Walk-through: a minibinder for a Sphingosinicella head-tail adaptor protein

The target is the head-tail adaptor protein from Sphingosinicella, possibly a single domain of it.

Target sequence: MSGEMAGALKERIAIGVSGAGDAAGAAGDPVFGVPVWASVESEPPAMGARGERLAAPARYTIVMRGEASAKVGDRLQWRGERLTVIAVTRDPLRPDRILLRAEARP

Starting binder, 80 residues: MREFTPAEREVIRDYRAILREQAESKGVSLEILLRYAEPAFRNGVANQPGLSEEGKRALREEYKRMKREYVAALKRKAAA

Structure prediction before any mutation:
């Protein structure tokens, strides 16, 4: 059960700041800070005719420590992918973590 | 100056790596990124476990030092 998630914050995700990329000459491109530890799990892909992921955006479920200050709309960098946070869930019974849903958006 | 703790050193190491990756990806110098990346740096520092307030302050000072070093390195390359 939790054993497969034990020590599960093994990924590094950087949270971006908008506007700074504009000043660096890349309009709308965020600038990323120190990566934080997270777990990342792929959600089932959108269905194509062949049962494979089509051009639909990939989605991920992400867990971070509760001190993380990610919000809906924040940009993330993970293993060379850019993601956008589309949902944030905080369980008051588990204040040590925060759950994010994020979507691949280049 | 006091020595960085292991947690503080990890932050510095990880940040230098992400700076390098971003510079390559965006096609810009590390100096340009450092000029504009302070809010993202501060957010990432705030999200790191095991940092004291003194440690966060020390890391913000290290950020300023990195900016000075990259500017100095660019001047040396331009002079060579």
């Amino acid at each position: 059960m939790s054993g497969e998630m034990a020590g599960a914050l093994k990924e590094r995700i950087a949270i971006g700041v908008s506007g700074a990329g504009d000043a660096a000459g890349a309009a709308g491109d965020p600038v990323f800070g120190v990566p934080v530890w997270a777990s990342v799990e792929s959600e089932p892909p959108a269905m194509g005719a062949r049962g494979e992921r089509l051009a639909a955006p990939a989605r991920y479920t992400i867990v971070m420590r509760g001190e993380a200050s990610a919000k809906v709309g924040d940009r993330l960098q993970w293993r060379g992918e850019r993601l956008t946070v589309i949902a944030v869930t905080r369980d008051p019974l588990r204040p040590d973590r925060i759950l994010l849903r994020a979507e691949a958006r280049p | 100056m006091r020595e960085f703790t292991p947690a503080e050193r990890e932050v510095i190491r990880d940040y230098r790596a992400i700076l390098r990756e971003q510079a390559e990806s965006k096609g810009v110098s590390l100096e340009i990124l450092l000029r504009y990346a302070e809010p993202a740096f501060r957010n990432g520092v705030a999200n790191q476990p095991g940092l004291s307030e003194e440690g966060k302050r020390a890391l913000r000072e290290e950020y300023k030092r990195m900016k000075r070093e990259y500017v100095a390195a660019l001047k040396r390359k331009a002079a060579a």

No laboratory measurement of affinity supports anything said here about binding; the structures and the outcomes alike are computed predictions.

1. The first mutant was Asp14Ile/Ile32Met/Ala40Ser, with residue 14 in the binder's first helix and residues 32 and 40 in its second. The model could not settle the starting design on the target, so what the old residues touched is unknown. The grip of the Asp14Ile/Ile32Met/Ala40Ser variant on the target was predicted to loosen. The mutant had no dependable placement either, so no contact explains the result. Replacing a charged aspartate with greasy isoleucine may have hurt, but the three changes cannot be separated. The starting design stayed the reference.

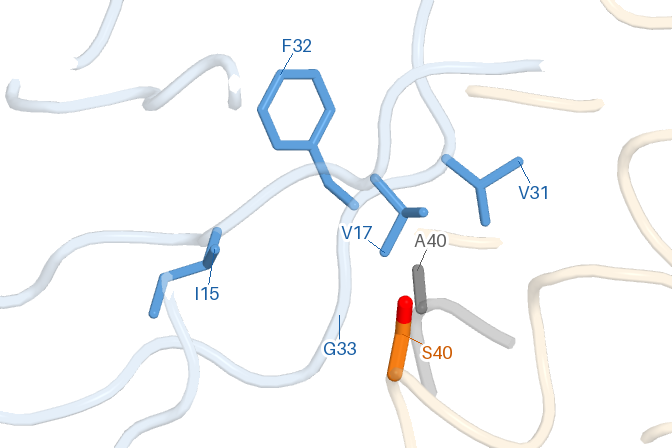
Close-up of Ala40Ser, with the old side chain in gray, the new one in orange and the target's Ile15, Val17, Val31, Phe32 and Gly33 in blue. Only one of the repeated predictions is pictured each time, with dashes for its possible hydrogen bonds; some don't hold up in repeat predictions, and the text doesn't count them.

2. Next came Ala37Val/Gln48Met, again on the starting design. Residue 37 sits in helix 2 and residue 48 in the loop that follows it; neither had a known partner on the target. If we introduced Ala37Val/Gln48Met, what we would expect to see was looser binding. The mutant's position on the target was also uncertain. One possible reason is that methionine gave up the polar amide of glutamine, though the valine could equally be at fault. Neither change was kept.

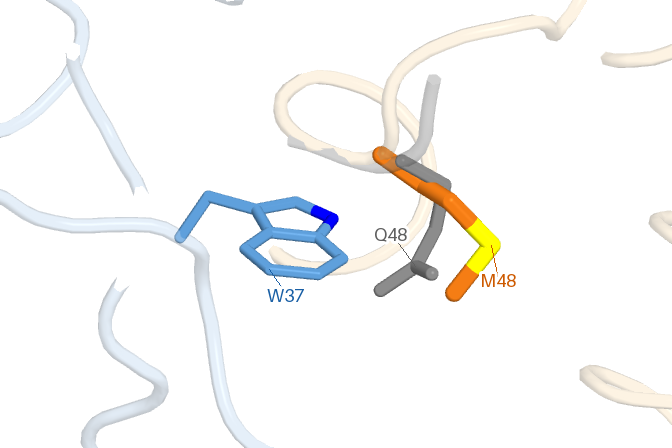
Close-up of Gln48Met near the target's Trp37, with the old binder laid onto the new pose.

3. The third mutant, Gln22Trp/Ala40Gly, changed one residue in helix 1 and one in helix 2. The reference still offered no reliable contacts for either. With Gln22Trp/Ala40Gly engineered into the binder, the target was predicted to find it a looser partner. No trustworthy pose emerged. Glycine makes a helix more flexible, and tryptophan is far bulkier than glutamine; either could have contributed. The reference was unchanged.

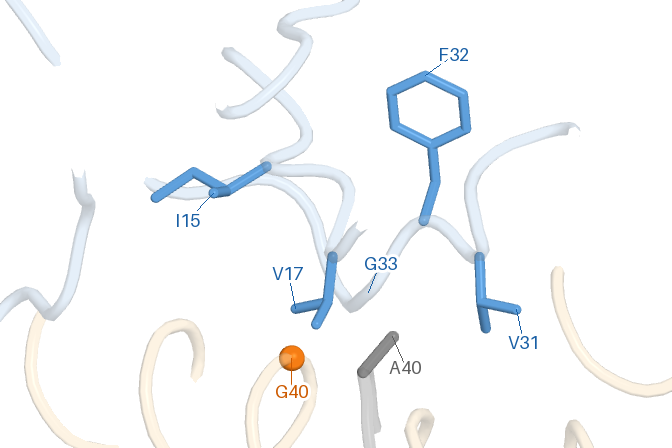
Close-up of Ala40Gly with the target's Ile15, Val17, Val31, Phe32 and Gly33.

4. Four changes were then made together: Val11Met/Gly44Tyr/Val45Trp/Asn47Leu. Residue 11 is in helix 1, and the other three cluster near the end of helix 2. Their earlier contacts were unknown. The predicted binding change for Val11Met/Gly44Tyr/Val45Trp/Asn47Leu was a decrease. The new side chains could not be placed with confidence. So much added bulk in one short stretch may have been hard to accommodate, but no single change can be blamed. All four were dropped.

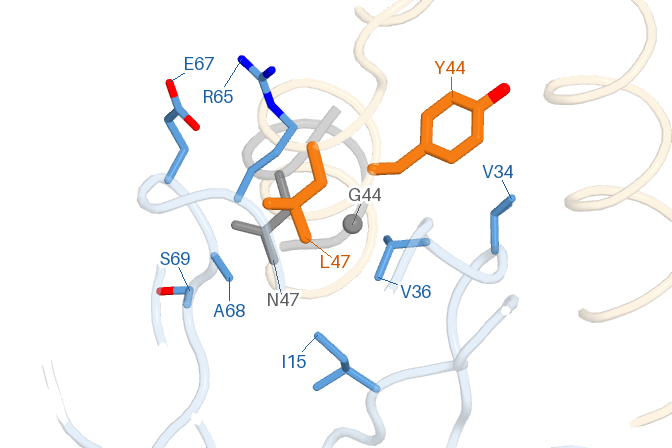
Close-up of Asn47Leu and Gly44Tyr with the target's Ile15, Val34, Val36, Arg65, Glu67, Ala68 and Ser69.

5. Ala37Ser/Gln48Thr returned to two positions already tried, this time with small polar side chains. As before, the reference gave no firm picture of what Ala37 or Gln48 touched. The grip of the Ala37Ser/Gln48Thr variant was predicted to loosen. Its pose was no clearer. Threonine is polar but shorter than glutamine and lacks its amide, which may matter; the serine came along with it, so this remains a guess. The reference stood.

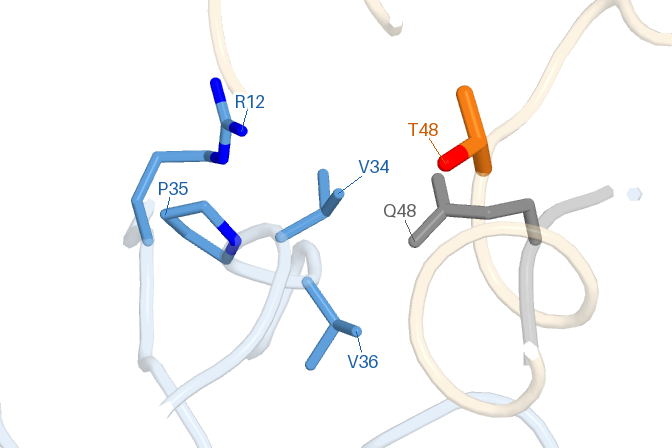
Close-up of Gln48Thr with the target's Arg12, Val34, Pro35 and Val36.

6. Ala40Leu was a single change in helix 2, so its effect could be read on its own. The old alanine's surroundings were still undefined. If we introduced Ala40Leu, what we would expect to see was looser binding. The leucine had no reliable placement, so the contacts are silent. Its larger size is the likeliest reason, since the change keeps the side chain nonpolar and mainly adds bulk. Ala40 was retained.

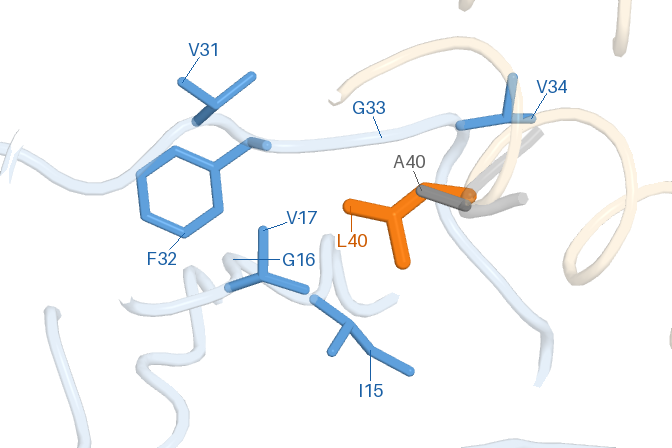
Close-up of Ala40Leu, the old binder laid onto the new pose, with the target's Ile15, Gly16, Val17, Val31, Phe32, Gly33 and Val34.

7. Asn43Arg/Asn47Ala altered two residues in the second half of helix 2. Neither asparagine had a known contact in the reference. With Asn43Arg/Asn47Ala engineered into the binder, the target was predicted to find it a much tighter partner. The model now had a confident pose. Arg43 lay against the target's Ile15 and Ser69, hydrogen-bonded to the backbone of Gly16 and formed a salt bridge with Asp74, despite the like charge of nearby Lys71. Ala47 rested on Val36 and Ala68, while its own backbone hydrogen-bonded to Arg65. The pairing of opposite charges at Asp74 probably helped, but the two changes cannot be credited separately. Both were carried forward in a new reference.

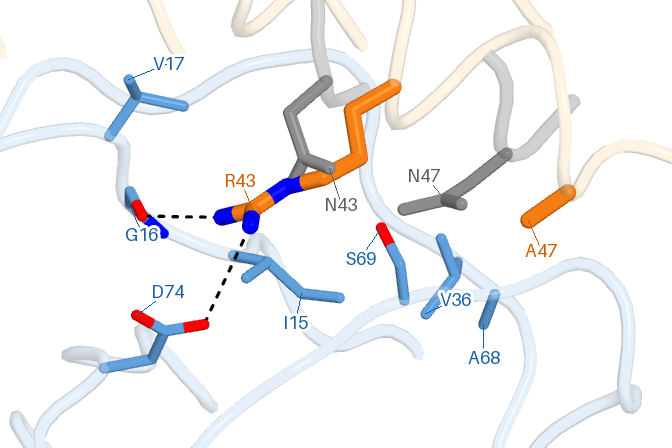
Close-up of Asn43Arg and Asn47Ala with the target's Ile15, Gly16, Val17, Val36, Ala68, Ser69 and Asp74.

8. Arg13Gln/Leu33Trp/Gln48Tyr was built on that reference. Arg13, in helix 1, had no steady contact with the target; Leu33, in helix 2, only grazed Val31. Gln48 lay against Val34 and hydrogen-bonded to the backbone of Pro35. The predicted binding change for Arg13Gln/Leu33Trp/Gln48Tyr was a large decrease. The confident pose disappeared, and no new contacts can be named. The two bulky aromatic rings may have fitted poorly, though the trial does not show which change did the damage. The reference did not move.

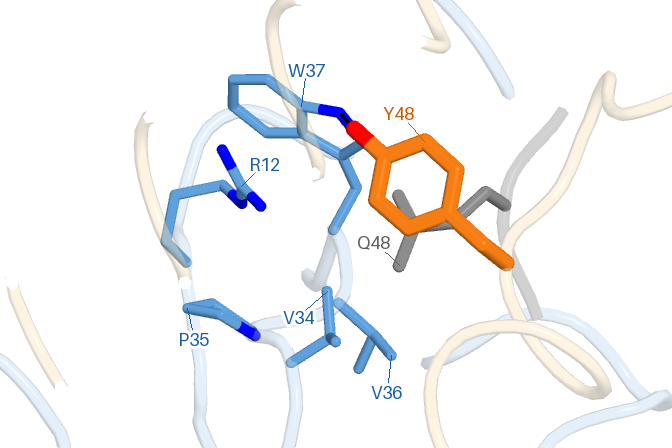
Close-up of Gln48Tyr with the target's Arg12, Val34, Pro35, Val36 and Trp37.

9. Leu33Phe/Arg43Leu tested two helix 2 positions. Leu33 had its slight touch on Val31, while Arg43 had the Gly16 backbone hydrogen bond, the Asp74 salt bridge and its packing on Ile15 and Ser69. The grip of the Leu33Phe/Arg43Leu variant was predicted to loosen greatly. Phe33 did pack against Val31, and Lys26 gained a hydrogen bond to the backbone of Pro30. Leu43, however, made only a faint contact with Val17, and the binder's Asp14, Ile18 and Tyr36 lost their packing on Pro35, Phe32 and Val17 respectively. Leucine cannot replace arginine's charge, a likely part of the loss. Neither change was adopted.

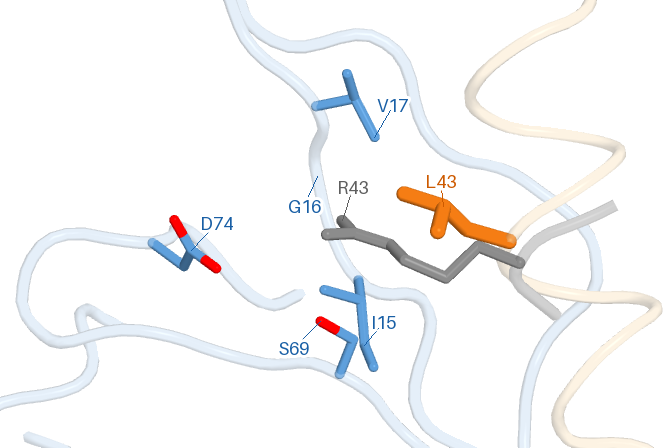
Close-up of Arg43Leu with the target's Ile15, Gly16, Val17, Ser69 and Asp74.

10. Asp14Glu/Gln22Ser/Arg43Tyr/Gln48Phe touched four working positions. Asp14 paired with the target's Arg12 and packed on Pro35. Gln22 packed on Phe32 and hydrogen-bonded to its backbone. Arg43 held Asp74 and the Gly16 backbone, and Gln48 held the Pro35 backbone while resting on Val34. If we introduced this set, what we would expect to see was far looser binding. The model lost its confident placement. Tyrosine carries no positive charge to pair with Asp74, which may be one cause among several. The reference was kept.

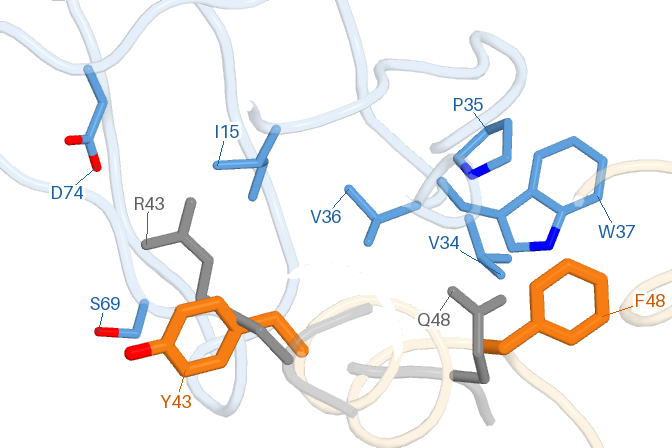
Close-up of Arg43Tyr and Gln48Phe with the target's Ile15, Val34, Pro35, Val36, Trp37, Ser69 and Asp74.

11. Leu30Glu was made alone, near the start of helix 2. Leu30 had no steady contact with the target. With Leu30Glu engineered into the binder, the target was predicted to find it a tighter partner. Glu30 touched nothing steadily either. Elsewhere, Val28 came to rest on the target's Asp29, and Arg43 was no longer close to Lys71. These shifts do not fully explain the gain; a charged side chain may simply suit a position away from the target better than a greasy one. Leu30Glu joined the reference.

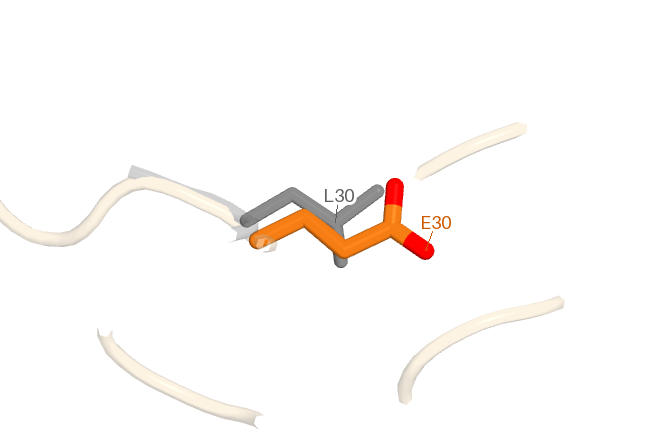
Close-up of Leu30Glu, with no target residue close enough to be drawn.

12. Gln22Leu/Tyr36Gln replaced one polar and one aromatic residue. Gln22 hydrogen-bonded to the backbone of Phe32, and Tyr36 packed on the target's Val17, Gly19 and Val31. The predicted binding change for Gln22Leu/Tyr36Gln was a large decrease. No confident pose remained. Leucine cannot make the hydrogen bond that glutamine made, a plausible contributor, although the loss of the tyrosine is mixed in with it. The reference was unaltered.

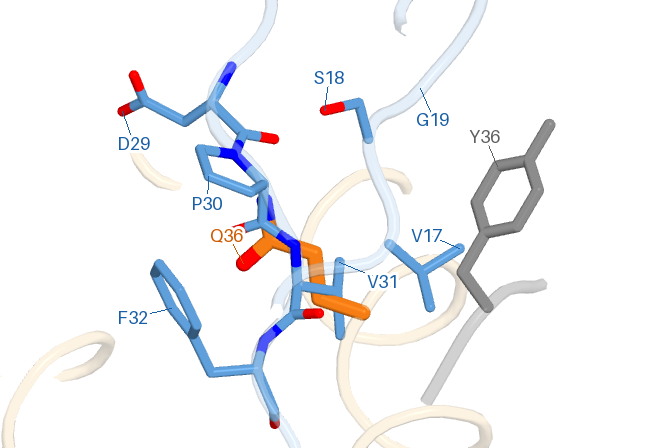
Close-up of Tyr36Gln, the variant laid onto the earlier design's pose, with the target's Val17, Ser18, Gly19, Asp29, Pro30, Val31 and Phe32.

13. Asp14Glu/Ile18Val/Val71Ala made three conservative changes. Asp14 had its salt bridge with Arg12 and its packing on Pro35; Ile18, also in helix 1, packed on Phe32 and Pro35; Val71, in helix 3, had no steady contact. The grip of the Asp14Glu/Ile18Val/Val71Ala variant was predicted to tighten. Glu14 kept the salt bridge but not the Pro35 packing, and Val18 kept both of its neighbors. Ala71 remained clear of the target. Gln22 regained packing on Phe32, while Lys26 formed a salt bridge with Asp29 and hydrogen-bonded to the backbone of Pro30. Against this, Val28 left Asp29, and Tyr36 left Val17 and Val31. The new charge pairing at Asp29 may have outweighed those losses. All three changes entered the reference.

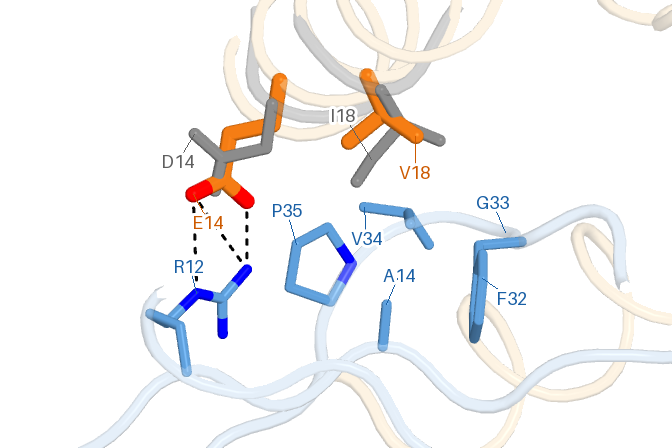
Close-up of Ile18Val and Asp14Glu with the target's Arg12, Ala14, Phe32, Gly33, Val34 and Pro35.

14. Leu33Ile/Tyr36Ala revisited the middle of helix 2. Leu33 still only brushed Val31, while Tyr36 now packed on Ala20 and hydrogen-bonded to Asp22. If we introduced Leu33Ile/Tyr36Ala, what we would expect to see was roughly steady binding. Ile33 kept the light touch, and Ala36 packed on Val31. Val18 lost its packing on Phe32, but Arg43 moved away from the like charge of Lys71. Ala36 stayed nonpolar, which may have softened the loss of the tyrosine. With no clear advantage, the pair was not carried forward.

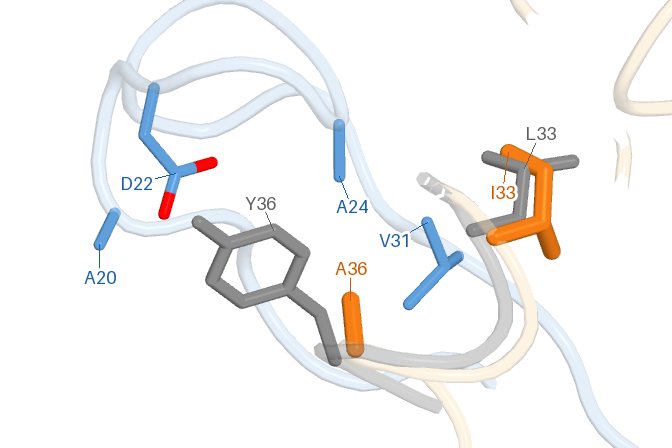
Close-up of Tyr36Ala and Leu33Ile with the target's Ala20, Asp22, Ala24 and Val31.

15. Met1Ser/Tyr15Leu/Val18Ala/Arg60Phe combined two changes in helix 1 with two at residues lacking steady target contact, Met1 and Arg60. Tyr15 packed on Gly33 and Val34, and Val18 on Phe32 and Pro35. With these four changes engineered into the binder, the target was predicted to find it a tighter partner. Leu15 merely skimmed Val34 and Ala18 merely skimmed Gly33; Ser1 and Phe60 made no steady contact. Glu14 and Phe41 gained packing on Val34, but Lys26 came near the like-charged Arg82. Smaller side chains at 15 and 18 may have made room for the new packing, though the contacts do not settle the matter. All four changes were carried forward.

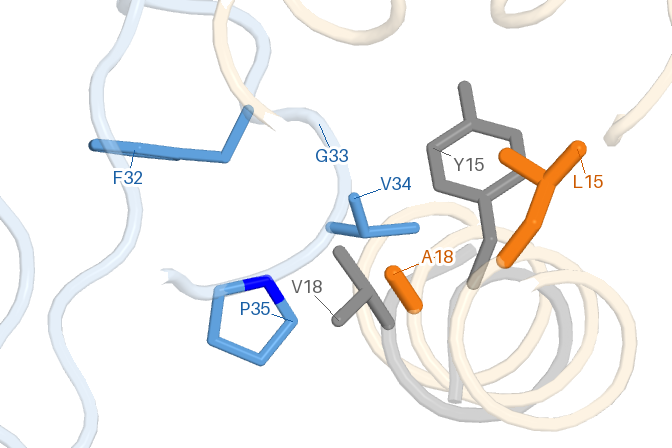
Close-up of Tyr15Leu and Val18Ala with the target's Phe32, Gly33, Val34 and Pro35.

16. Gln22Val/Gly44Leu/Gln48Met was the last mutant. Gln22 packed on Phe32 and hydrogen-bonded to its backbone, Gly44 lightly touched Val34 and Val36, and Gln48 hydrogen-bonded to the backbone of Pro35. The predicted binding change for Gln22Val/Gly44Leu/Gln48Met was a large decrease. The confident pose was lost again. Two hydrogen-bonding side chains had given way to nonpolar ones, a likely contributor, but the added bulk at 44 cannot be excluded. The reference from the fifteenth trial was kept.

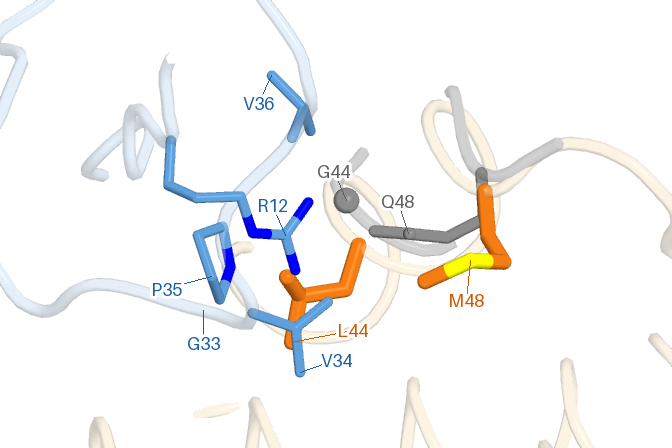
Close-up of Gln48Met and Gly44Leu, the variant laid onto the earlier design's pose, with the target's Arg12, Gly33, Val34, Pro35 and Val36.

The best design overall was therefore the mutant of trial 15, predicted to bind far better than the starting design.

Final binder: SREFTPAEREVIRELRAALREQAESKGVSEEILLRYAEPAFRRGVAAQPGLSEEGKRALFEEYKRMKREYAAALKRKAAA

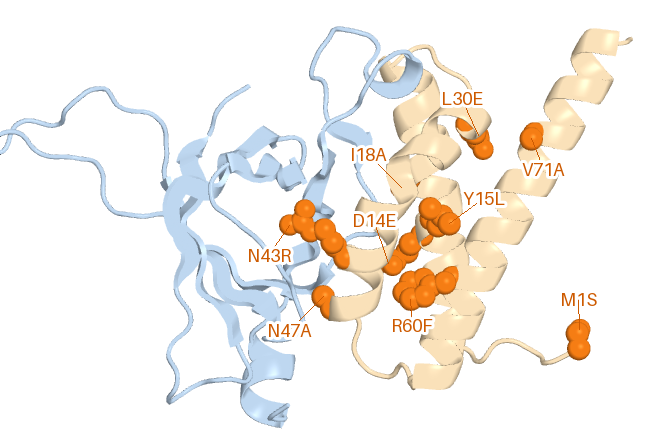
The whole final complex, with the target in pale blue, the binder in pale orange and the side chains that differ from the start as orange spheres.

What this target wants from a binder, as far as the predictions show, is a mostly nonpolar surface with a few well-placed polar and charged side chains. They favor arginine at binder position 43, where it pairs with the target's Asp74 and hydrogen-bonds to Ser69; leucine and tyrosine there accompanied large losses. They favor an acid at 14 to meet Arg12, and lysine at 26 to meet Asp29. Glutamine looks valuable at 22 and 48, reaching the backbones of Phe32 and Pro35, and every replacement tried at either position came in a losing set, though never alone.

Small residues suit the close-packed part of helix 2. Ala40 sits against Val17 and Phe32, and leucine there was unfavorable on its own; Ala47 fits against Val36 and Ala68. Nonpolar contacts fill in the rest: Val11 and Phe41 on Val34, Ile32 on Asp22 and Ala23, Leu33 on Val31, and Pro49 on Trp37 and Arg65. Position 36 seems to accept tyrosine or alanine, while glutamine appeared only in a losing pair. Position 18 tolerated trimming from isoleucine to valine to alanine, always alongside other changes. Away from the target, glutamate at 30 was favored by itself.

The predictions advise against trading the hydrogen-bonding glutamines for greasy or aromatic residues, removing the positive charge at 43, or adding bulk at 40. Lys26 near Arg82 and Arg43 near Lys71 remain possible charge clashes to watch. Where changes were made together, these lessons are leads to test one at a time.